Mutating a minibinder against a NERD domain-containing protein

The target, a NERD domain-containing protein from Pseudomonadota: MRINYLSPRGVLEVEHAALRELEAKLPREWGAYAAFRLVTRGSKQPLDIDLLLLTSNRILVVELKNWSGDITYSSGQWFHRGAPMPSPVDTTDNKARALKQLIQEKVPSLKVPFIESLVVLCHPKCRLISFPDEQLRFVTTLPEFVRTASERTRYETRFPDIPSKWTYRSANPLLSALIEN

The starting binder, 73 residues in three helices: SERERRRERRRLADERFRLIDKLVKKFNESGDDSAESRAAASLAIQAILADVVRENGSLEQMKEQVERLRALL

The predicted pose of the binder on its target:
């Protein structure tokens, strides 16, 4: 998979390592855009997106987290080594919703499918402790994501309302001349 | 001038979105869940990303993209 870096200076070295592994191992037909910022009309703060993936039938906003040590969950609150933190699941979902809204504003005739959110834990010493299944649906590890990324059923059936129209390069040679440099 | 170049970039970006929207309308009217529909959606997302990060390329590249979109319609 080829990753198009939009703002490479904003990428941390540890994120570069994860992105290189994904570039080497994810399916070649997937579209990928990394390190960009959304500015929306209703937000005072821009939204930083680590990675956007266009799979055969899914659109994923991916958050890369390089936390080491224990991650716990209690009463809707995330904790890292006992310190409270904002939910990366909620934050990533908000980014996905903002992207969908922007697409609808710019191309009103496009029926934009549900844009999925996924948190990818990149540090090998990251441990999730006592997490509920409803949170774990939106969280994976870098090795697990790489292993399962080619499983079409996992990414086709998770959100059945998404049309099977979303292919990046394998679907139209006429558009390759417009989008390839 | 710099101001004139910014206005032209904005005009070309808006025209690109308008042409992508027309292309999507054309595919919607065909009722065909085709490779062209999927590619138009991908192109819309890429155009949005280029505009959002202000990495639209050169004026010449944007003019070429607009001309190619017109040829598809």
């Amino acid at each position: 998979m080829r990753i198009n870096y939009l703002s490479p200076r904003g990428v941390l070295e540890v994120e570069h390592a994860a992105l290189r592994e994904l570039e080497a191992k994810l399916p070649r037909e997937w579209g990928a855009y990394a390190a960009f910022r959304l500015v929306t009309r209703g937000s005072k703060q821009p939204l930083d997106i680590d990675l956007l993936l266009l799979t055969s039938n899914r659109i994923l906003v991916v958050e890369l987290k390089n936390w080491s040590g224990d991650i716990t969950y209690s009463s809707g609150q995330w904790f890292h080594r006992g310190a409270p933190m904002p939910s990366p699941v909620d934050t990533t979902d908000n980014k996905a919703r903002a992207l969908k809204q922007l697409i609808q504003e710019k191309v009103p005739s496009l029926k934009v499918p549900f844009i999925e959110s996924l948190v990818v834990l990149c540090h090998p010493k990251c441990r999730l402790i006592s997490f509920p299944d409803e949170q774990l649906r939106f969280v994976t590890t870098l090795p697990e994501f790489v292993r399962t990324a080619s499983e079409r059923t996992r990414y086709e059936t998770r959100f059945p309302d998404i049309p099977s129209k979303w292919t990046y390069r394998s679907a139209n040679p006429l558009l390759s001349a417009l989008i390839e440099n | 001038s710099e101001r004139e170049r910014r206005r032209e970039r904005r005009r070309l970006a808006d025209e690109r979105f308008r042409l992508i929207d027309k292309l999507v309308k054309k595919f919607n009217e065909s009722g065909d869940d085709s490779a062209e529909s999927r590619a138009a959606a991908s192109l819309a997302i890429q155009a949005i990303l280029a505009d959002v990060v202000r990495e639209n390329g050169s004026l010449e590249q944007m003019k070429e993209q607009v001309e190619r979109l017109r040829a598809l319609l």

At the outset, binder helix 1 lies along target residues Lys106 to Leu110. Helix 2 meets a largely hydrophobic surface that includes the target's Leu6, Tyr33, Phe36 and Ile103, and helix 3 touches its Leu174 and Leu178. All structures and outcomes here are computed, not measured. Each mutant is made from the incumbent, the best design so far, and compared with it.

Is predicted binding preserved, improved or reduced following R38V and L72I? Preserved, roughly, so the starting design stays. The pose shifts, and binder position 38 in helix 2 exchanges the target's Lys165 and Trp166 for Asn57. In helix 3, isoleucine keeps leucine's contact with target Leu174.

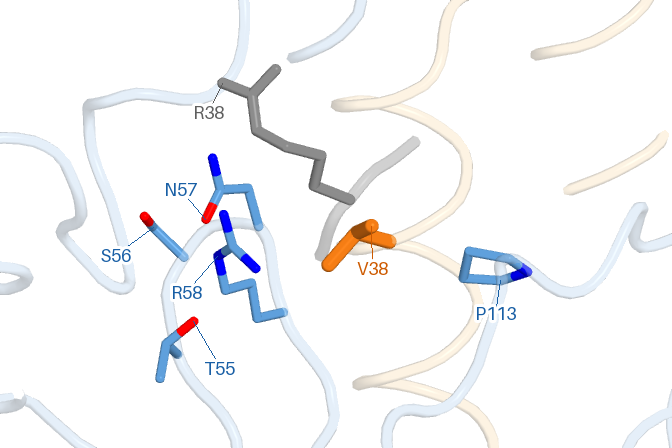
R38V near target Asn57, Arg58 and Pro113, with the old binder laid onto the new pose, the old side chain gray, the new one orange and target residues blue. Here and below, any dashes link polar atoms that lie close in one sampled model; the discussion ignores those that don't recur across predictions.

Gain, loss or no change from S34P and R38F? A predicted gain, and this mutant becomes the incumbent. In a shifted pose, the binder's Phe38 lies against target Asn57, Arg58, Ile59 and Pro113 instead of Lys165 and Trp166. A broad nonpolar side chain plausibly suits that patch. Neither serine nor proline at 34 makes a steady contact, but proline may steady the start of helix 2, so the credit cannot be divided.

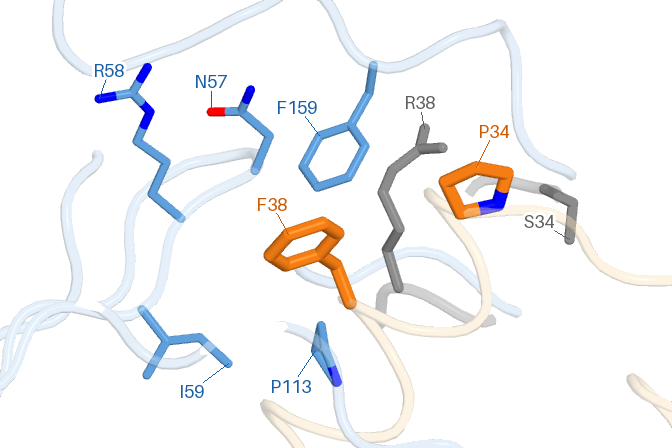
R38F and S34P near target Asn57, Ile59, Pro113 and Phe159, with the old binder laid onto the new pose.

Do Q46Y and Q65E leave binding intact? Yes, and they are predicted to improve it, so both are carried forward. The pose moves again. In helix 2, Gln46 rested against target Tyr33 and Leu175; tyrosine hydrogen-bonds to Tyr33 and packs against it, Leu54 and Tyr168. In helix 3, position 65 leaves target Leu178 and hydrogen-bonds to Asn4 and Tyr33. Both new side chains seem suited to a surface mixing rings with polar groups, though their separate shares are unknown.

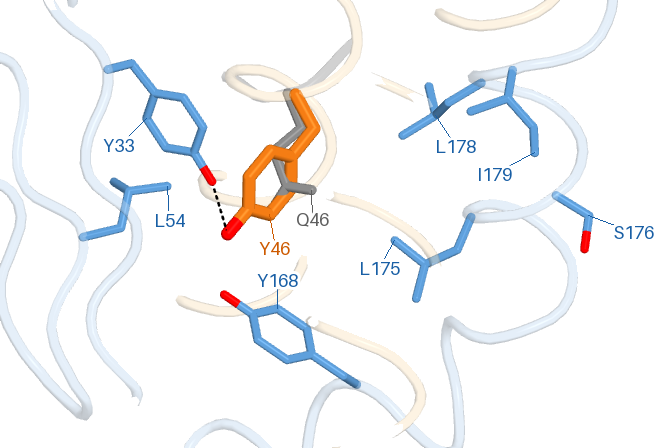
Q46Y among target Tyr33, Leu54, Tyr168 and Leu175.

What happens to predicted binding after S42K and L49V, both in helix 2? It is about the same, and neither is kept. Ser42 had no steady partner, whereas lysine touches target Leu54 and forms a salt bridge with Asp161. The shorter Val49 holds on to target Leu6 and Tyr33 but loses Phe36. The two effects may cancel, or both may be small.

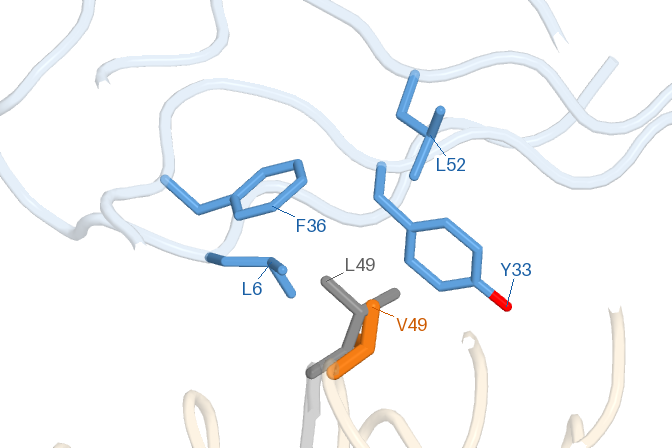
L49V beside target Leu6, Tyr33 and Phe36.

Gain, loss or no change from I45L? A predicted loss. This helix 2 residue keeps target Ile59 and Ile103 but trades Leu54 for Leu99, and binder Asn56 loses its hydrogen bond to the backbone of target Leu6. The two side chains are isomers, so shape probably matters here as well as hydrophobicity.

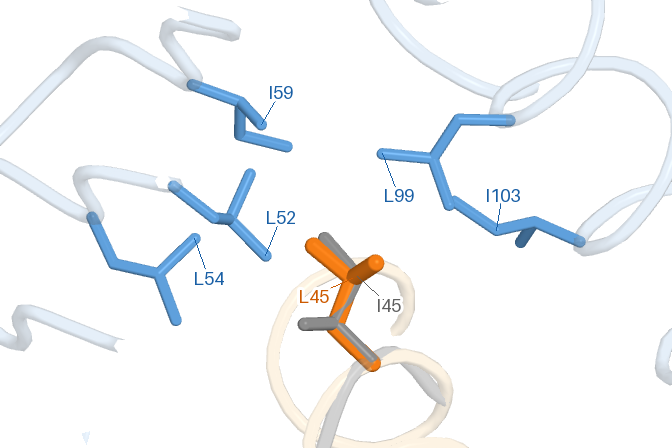
I45L among target Leu54, Ile59, Leu99 and Ile103.

Does L59K leave binding intact? No, it impairs modelled binding. In helix 3, leucine packed against target Ile179, while lysine only grazes Asn181. Binder Asn56 again loses its backbone bond. A charged side chain may be a poor neighbour for the nonpolar Ile179.

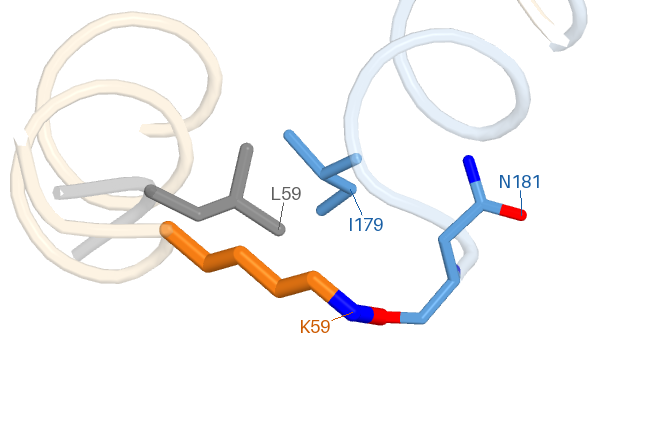
L59K near target Ile179 and Asn181.

Is predicted binding preserved, improved or reduced following D51N and V52A? Reduced. In helix 2, position 51 has no steady partner either way. Val52 brushed target Phe36, Arg37 and Leu38, and alanine brushes only Arg37. The pose shifts and binder Asp32 loses its salt bridge to target Lys111, but the faint contacts at the mutated positions explain little.

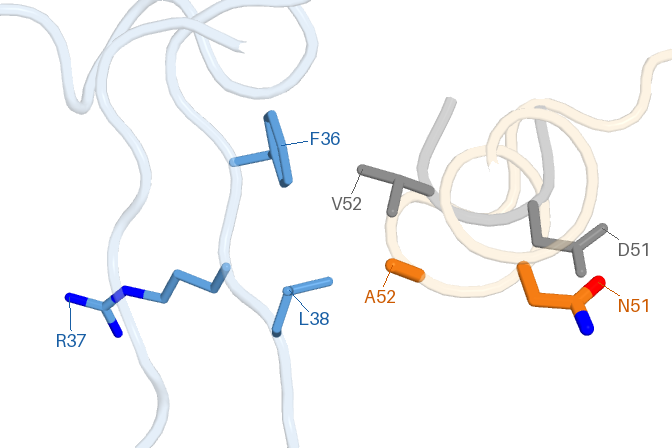
V52A and D51N near target Phe36, Arg37 and Leu38.

Gain, loss or no change from E65Y? A predicted loss. The binder's glutamate hydrogen-bonded to target Asn4 and Tyr33; tyrosine gives up both and lies against Leu174 in an altered pose. This suggests that the compact carboxylate helps hold helix 3 in place.

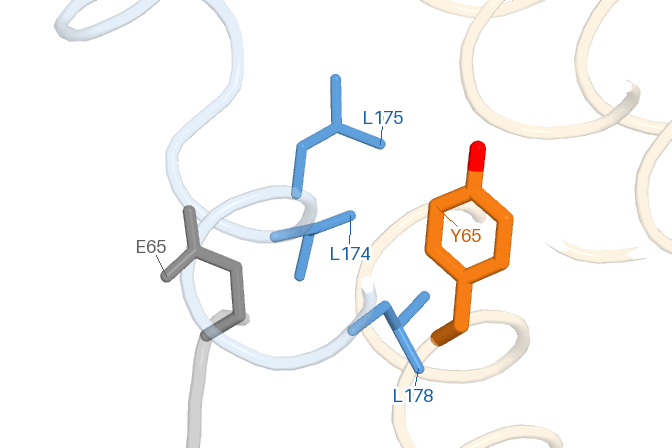
E65Y near target Leu174, Leu175 and Leu178, with the old binder laid onto the new pose.

Do I20K and R68W leave binding intact? No, predicted binding falls sharply, and the binder cannot be placed with confidence. In helix 1, Ile20 had packed against target Val107. In helix 3, Arg68 had touched target Arg2 and hydrogen-bonded to the backbone of Arg28 and Trp30. A charge facing valine or an oversized ring could each be responsible.

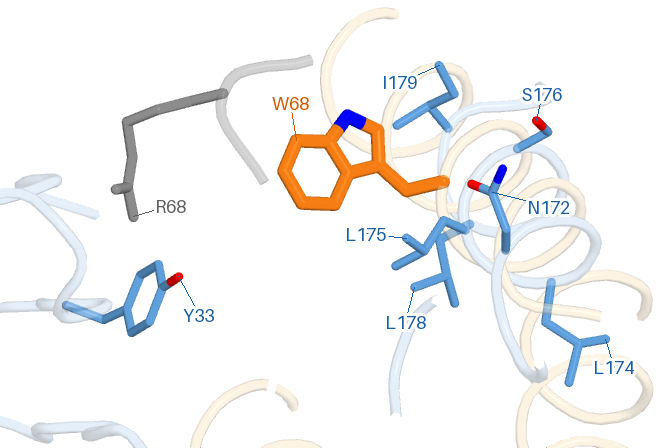
R68W with target Tyr33, Leu174, Leu175 and Leu178, the mutant laid onto the earlier design's pose.

How does predicted binding fare after L49N? It is greatly reduced. The binder's leucine sat against target Leu6, Tyr33 and Phe36. Asparagine adds hydrogen bonds to the backbone of Leu6 and Arg37, but it loses Tyr33 and the pose shifts. New bonds apparently do not repay the cost of putting a small polar amide in a hydrophobic cluster.

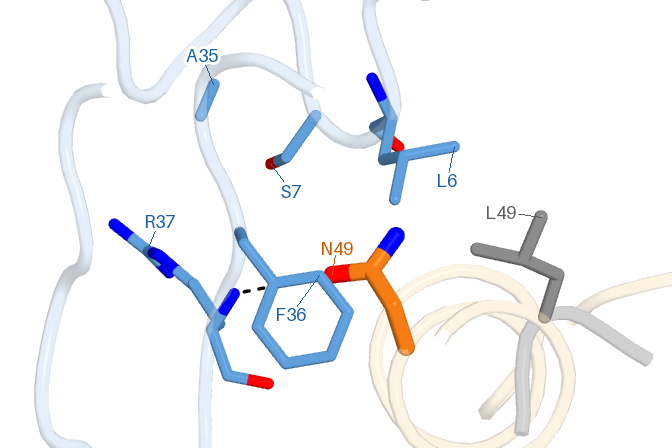
L49N near target Leu6, Phe36 and Arg37, with the old binder laid onto the new pose.

Gain, loss or no change from D21Q? A large predicted loss, with no reliable placement of the binder. In helix 1, aspartate touched target Val107 and hydrogen-bonded to both the backbone and the side chain of Ser109. Glutamine is longer and neutral, and probably cannot reproduce that close grip on the loop.

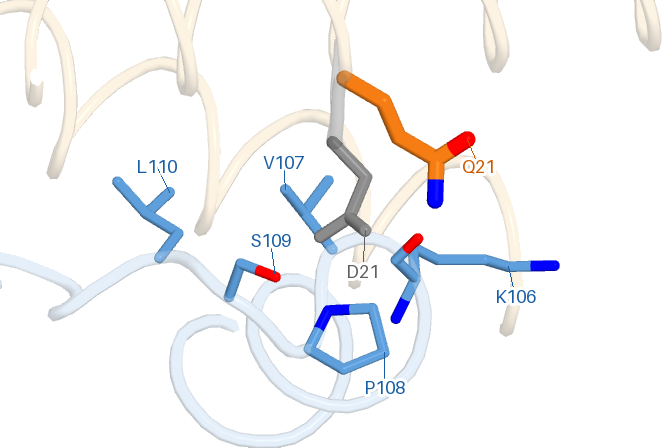
D21Q beside target Val107, Pro108 and Ser109, with the mutant laid onto the earlier design's pose.

Does F17L leave binding intact? No, it is predicted to impair it severely. Both side chains reach from helix 1 to target Lys106, so the local contact does not explain the size of the drop. The ring may cover lysine better or brace the binder, whose contacts with target Leu110, Lys111 and Ile179 weaken elsewhere.

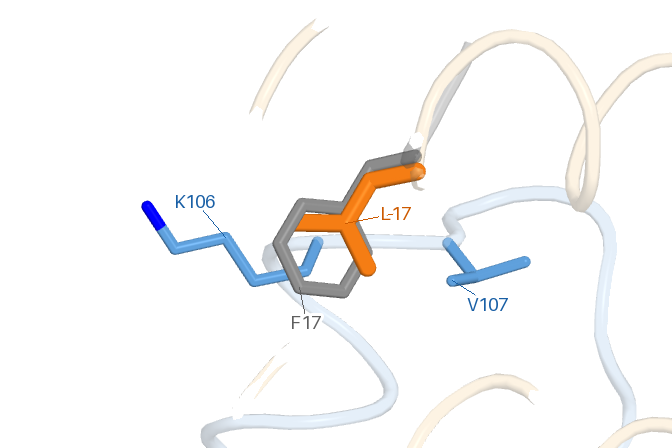
F17L beside target Lys106 and Val107.

Is predicted binding preserved, improved or reduced following L72K? Reduced. Near the end of helix 3, leucine rested against target Glu29, whereas lysine only skims Ile162. Binder Gln61 also loses a hydrogen bond to the backbone of target Tyr5. Nonpolar bulk here may help seat the helix.

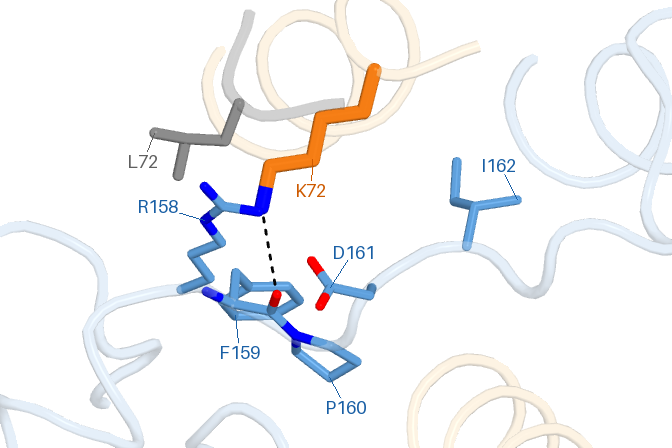
L72K near target Phe159, Asp161 and Ile162, with the old binder laid onto the new pose.

Gain, loss or no change from L49Y and L59I? Essentially no predicted change, so the incumbent stays. In a shifted pose, binder Tyr49 keeps target Leu6, Tyr33 and Phe36 and adds a hydrogen bond to the backbone of Tyr5, so a ring seems to fit. Binder Ile59 loses target Ile179. That contact may be dispensable, or the tyrosine may compensate.

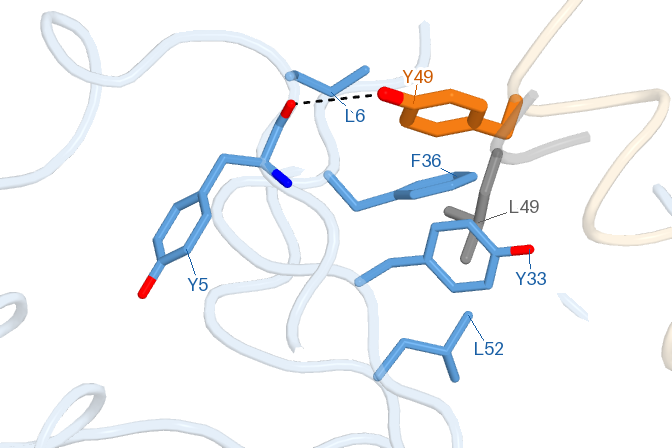
L49Y among target Tyr5, Leu6, Tyr33 and Phe36.

Do F38M and R68I leave binding intact? Yes, predicted binding is essentially untouched, and neither is adopted. The pose shifts, but binder Met38 covers phenylalanine's patch, target Asn57 to Ile59, plus Ser56 and Pro113. Binder Ile68 abandons arginine's backbone bonds and meets target Trp166. Neither the ring nor those bonds appears indispensable in this pairing.

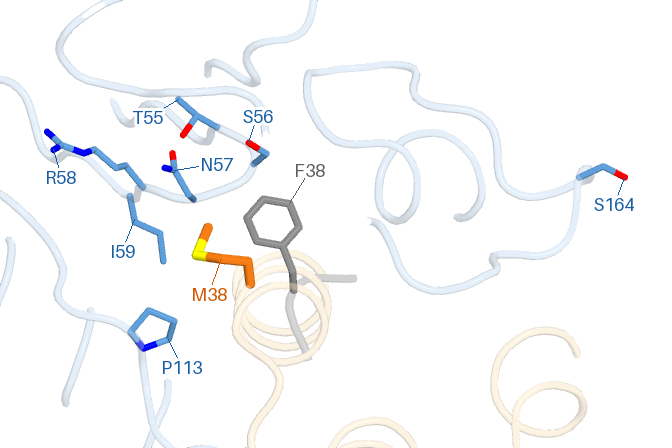
F38M against target Ser56, Asn57, Arg58, Ile59 and Pro113.

Is predicted binding preserved, improved or reduced following V53S? Improved, and this mutant becomes the incumbent. In helix 2, valine packed against target Leu6, which serine only brushes. Elsewhere, binder Arg16 gains a hydrogen bond to the backbone of target Ala177, and binder Asp32 no longer packs against Lys111. A smaller residue may let the helices settle, but the contacts give no clear reason.

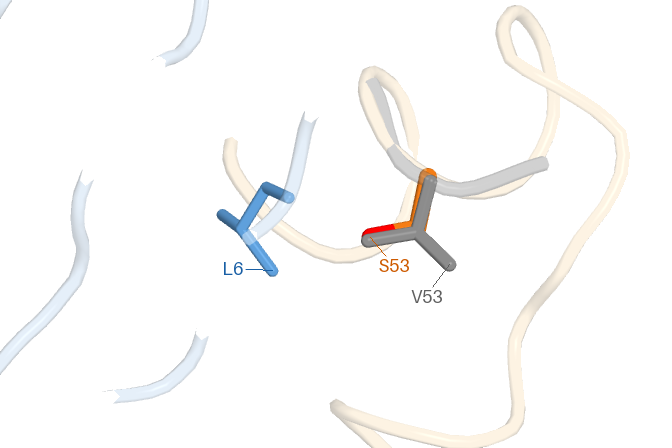
V53S beside target Leu6.

Gain, loss or no change from L49V and L72Q? A predicted loss. Binder Val49 keeps target Leu6, Tyr33 and Phe36, and position 72 stays marginal, grazing Glu29, Ile162 and Pro163 in place of Glu29 and Lys165. Binder Glu65 loses its hydrogen bond to target Asn4. Valine was tolerated alongside S42K, which casts suspicion on glutamine without isolating it.

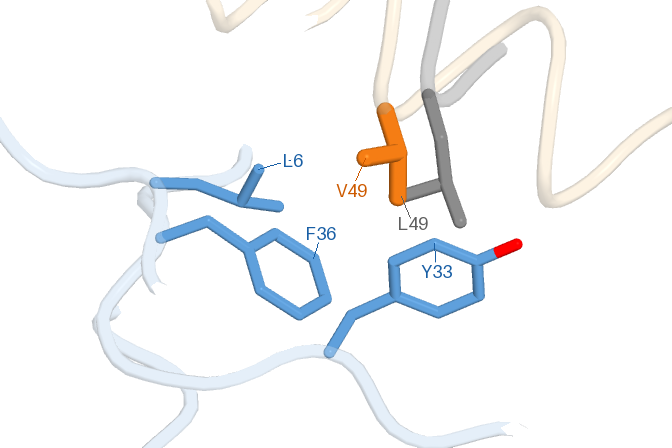
L49V against target Leu6, Tyr33 and Phe36.

Do A41L and L72Q leave binding intact? No, they impair predicted binding. In helix 2, Ala41 touched only target Pro113. Leucine also reaches Ile59, Ile103 and Leu110, but binder Phe38 loses target Arg58 and Ile59, which suggests crowding. Position 72 skims target Glu29 and Lys165 as before, and either mutation could be responsible.

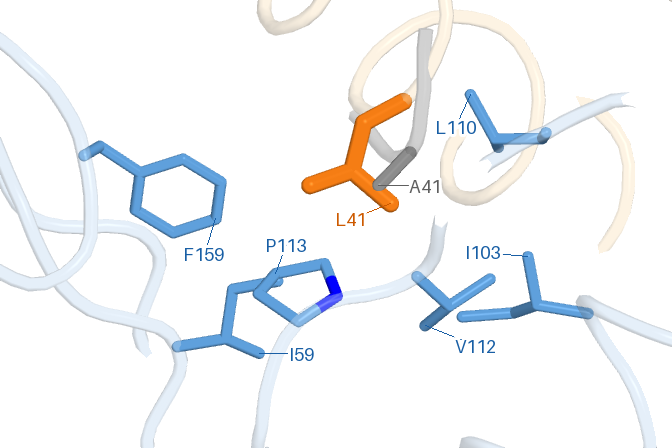
A41L among target Ile59, Ile103, Leu110 and Pro113.

The best design carries S34P, R38F, Q46Y, V53S and Q65E. It has a confidently modelled interface and is predicted to bind far better than the start.

Its sequence: SERERRRERRRLADERFRLIDKLVKKFNESGDDPAESFAAASLAIYAILADVSRENGSLEQMKEEVERLRALL

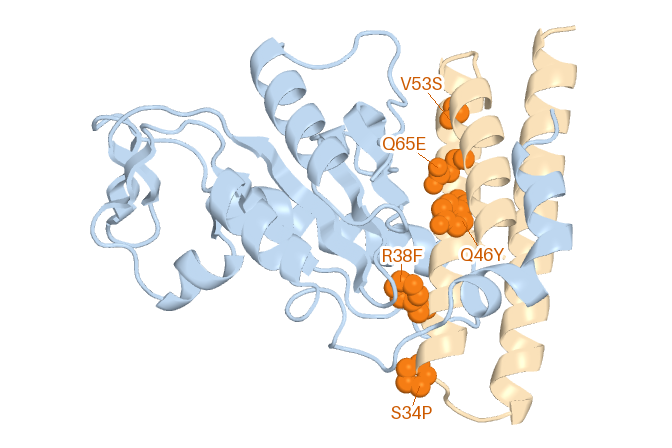
The whole final complex, with the target pale blue, the binder pale orange and side chains that differ from the start as orange spheres.

What does this target want from a binder? On helix 1, the predictions favor phenylalanine at 17 against target Lys106 and aspartate at 21 gripping Ser109, with Ile20 probably worth keeping against Val107. On helix 2, they favor phenylalanine or perhaps methionine at 38 by target Asn57 to Ile59, isoleucine at 45 against Leu54, Ile59 and Ile103, and tyrosine at 46 between Tyr33 and Tyr168. Position 49 suits leucine or possibly tyrosine against target Leu6, Tyr33 and Phe36, and 53 suits serine. On helix 3, they favor glutamate at 65 bonding to target Asn4 and Tyr33, and nonpolar residues at 59 and 72.

The predictions disfavor asparagine at binder position 49, lysine at 59 or 72 and tyrosine at 65, and, less certainly, added bulk at 41 and glutamine at 72. They also warn against mild-looking swaps such as F17L, D21Q and I45L, and against assuming that extra contacts make a better design.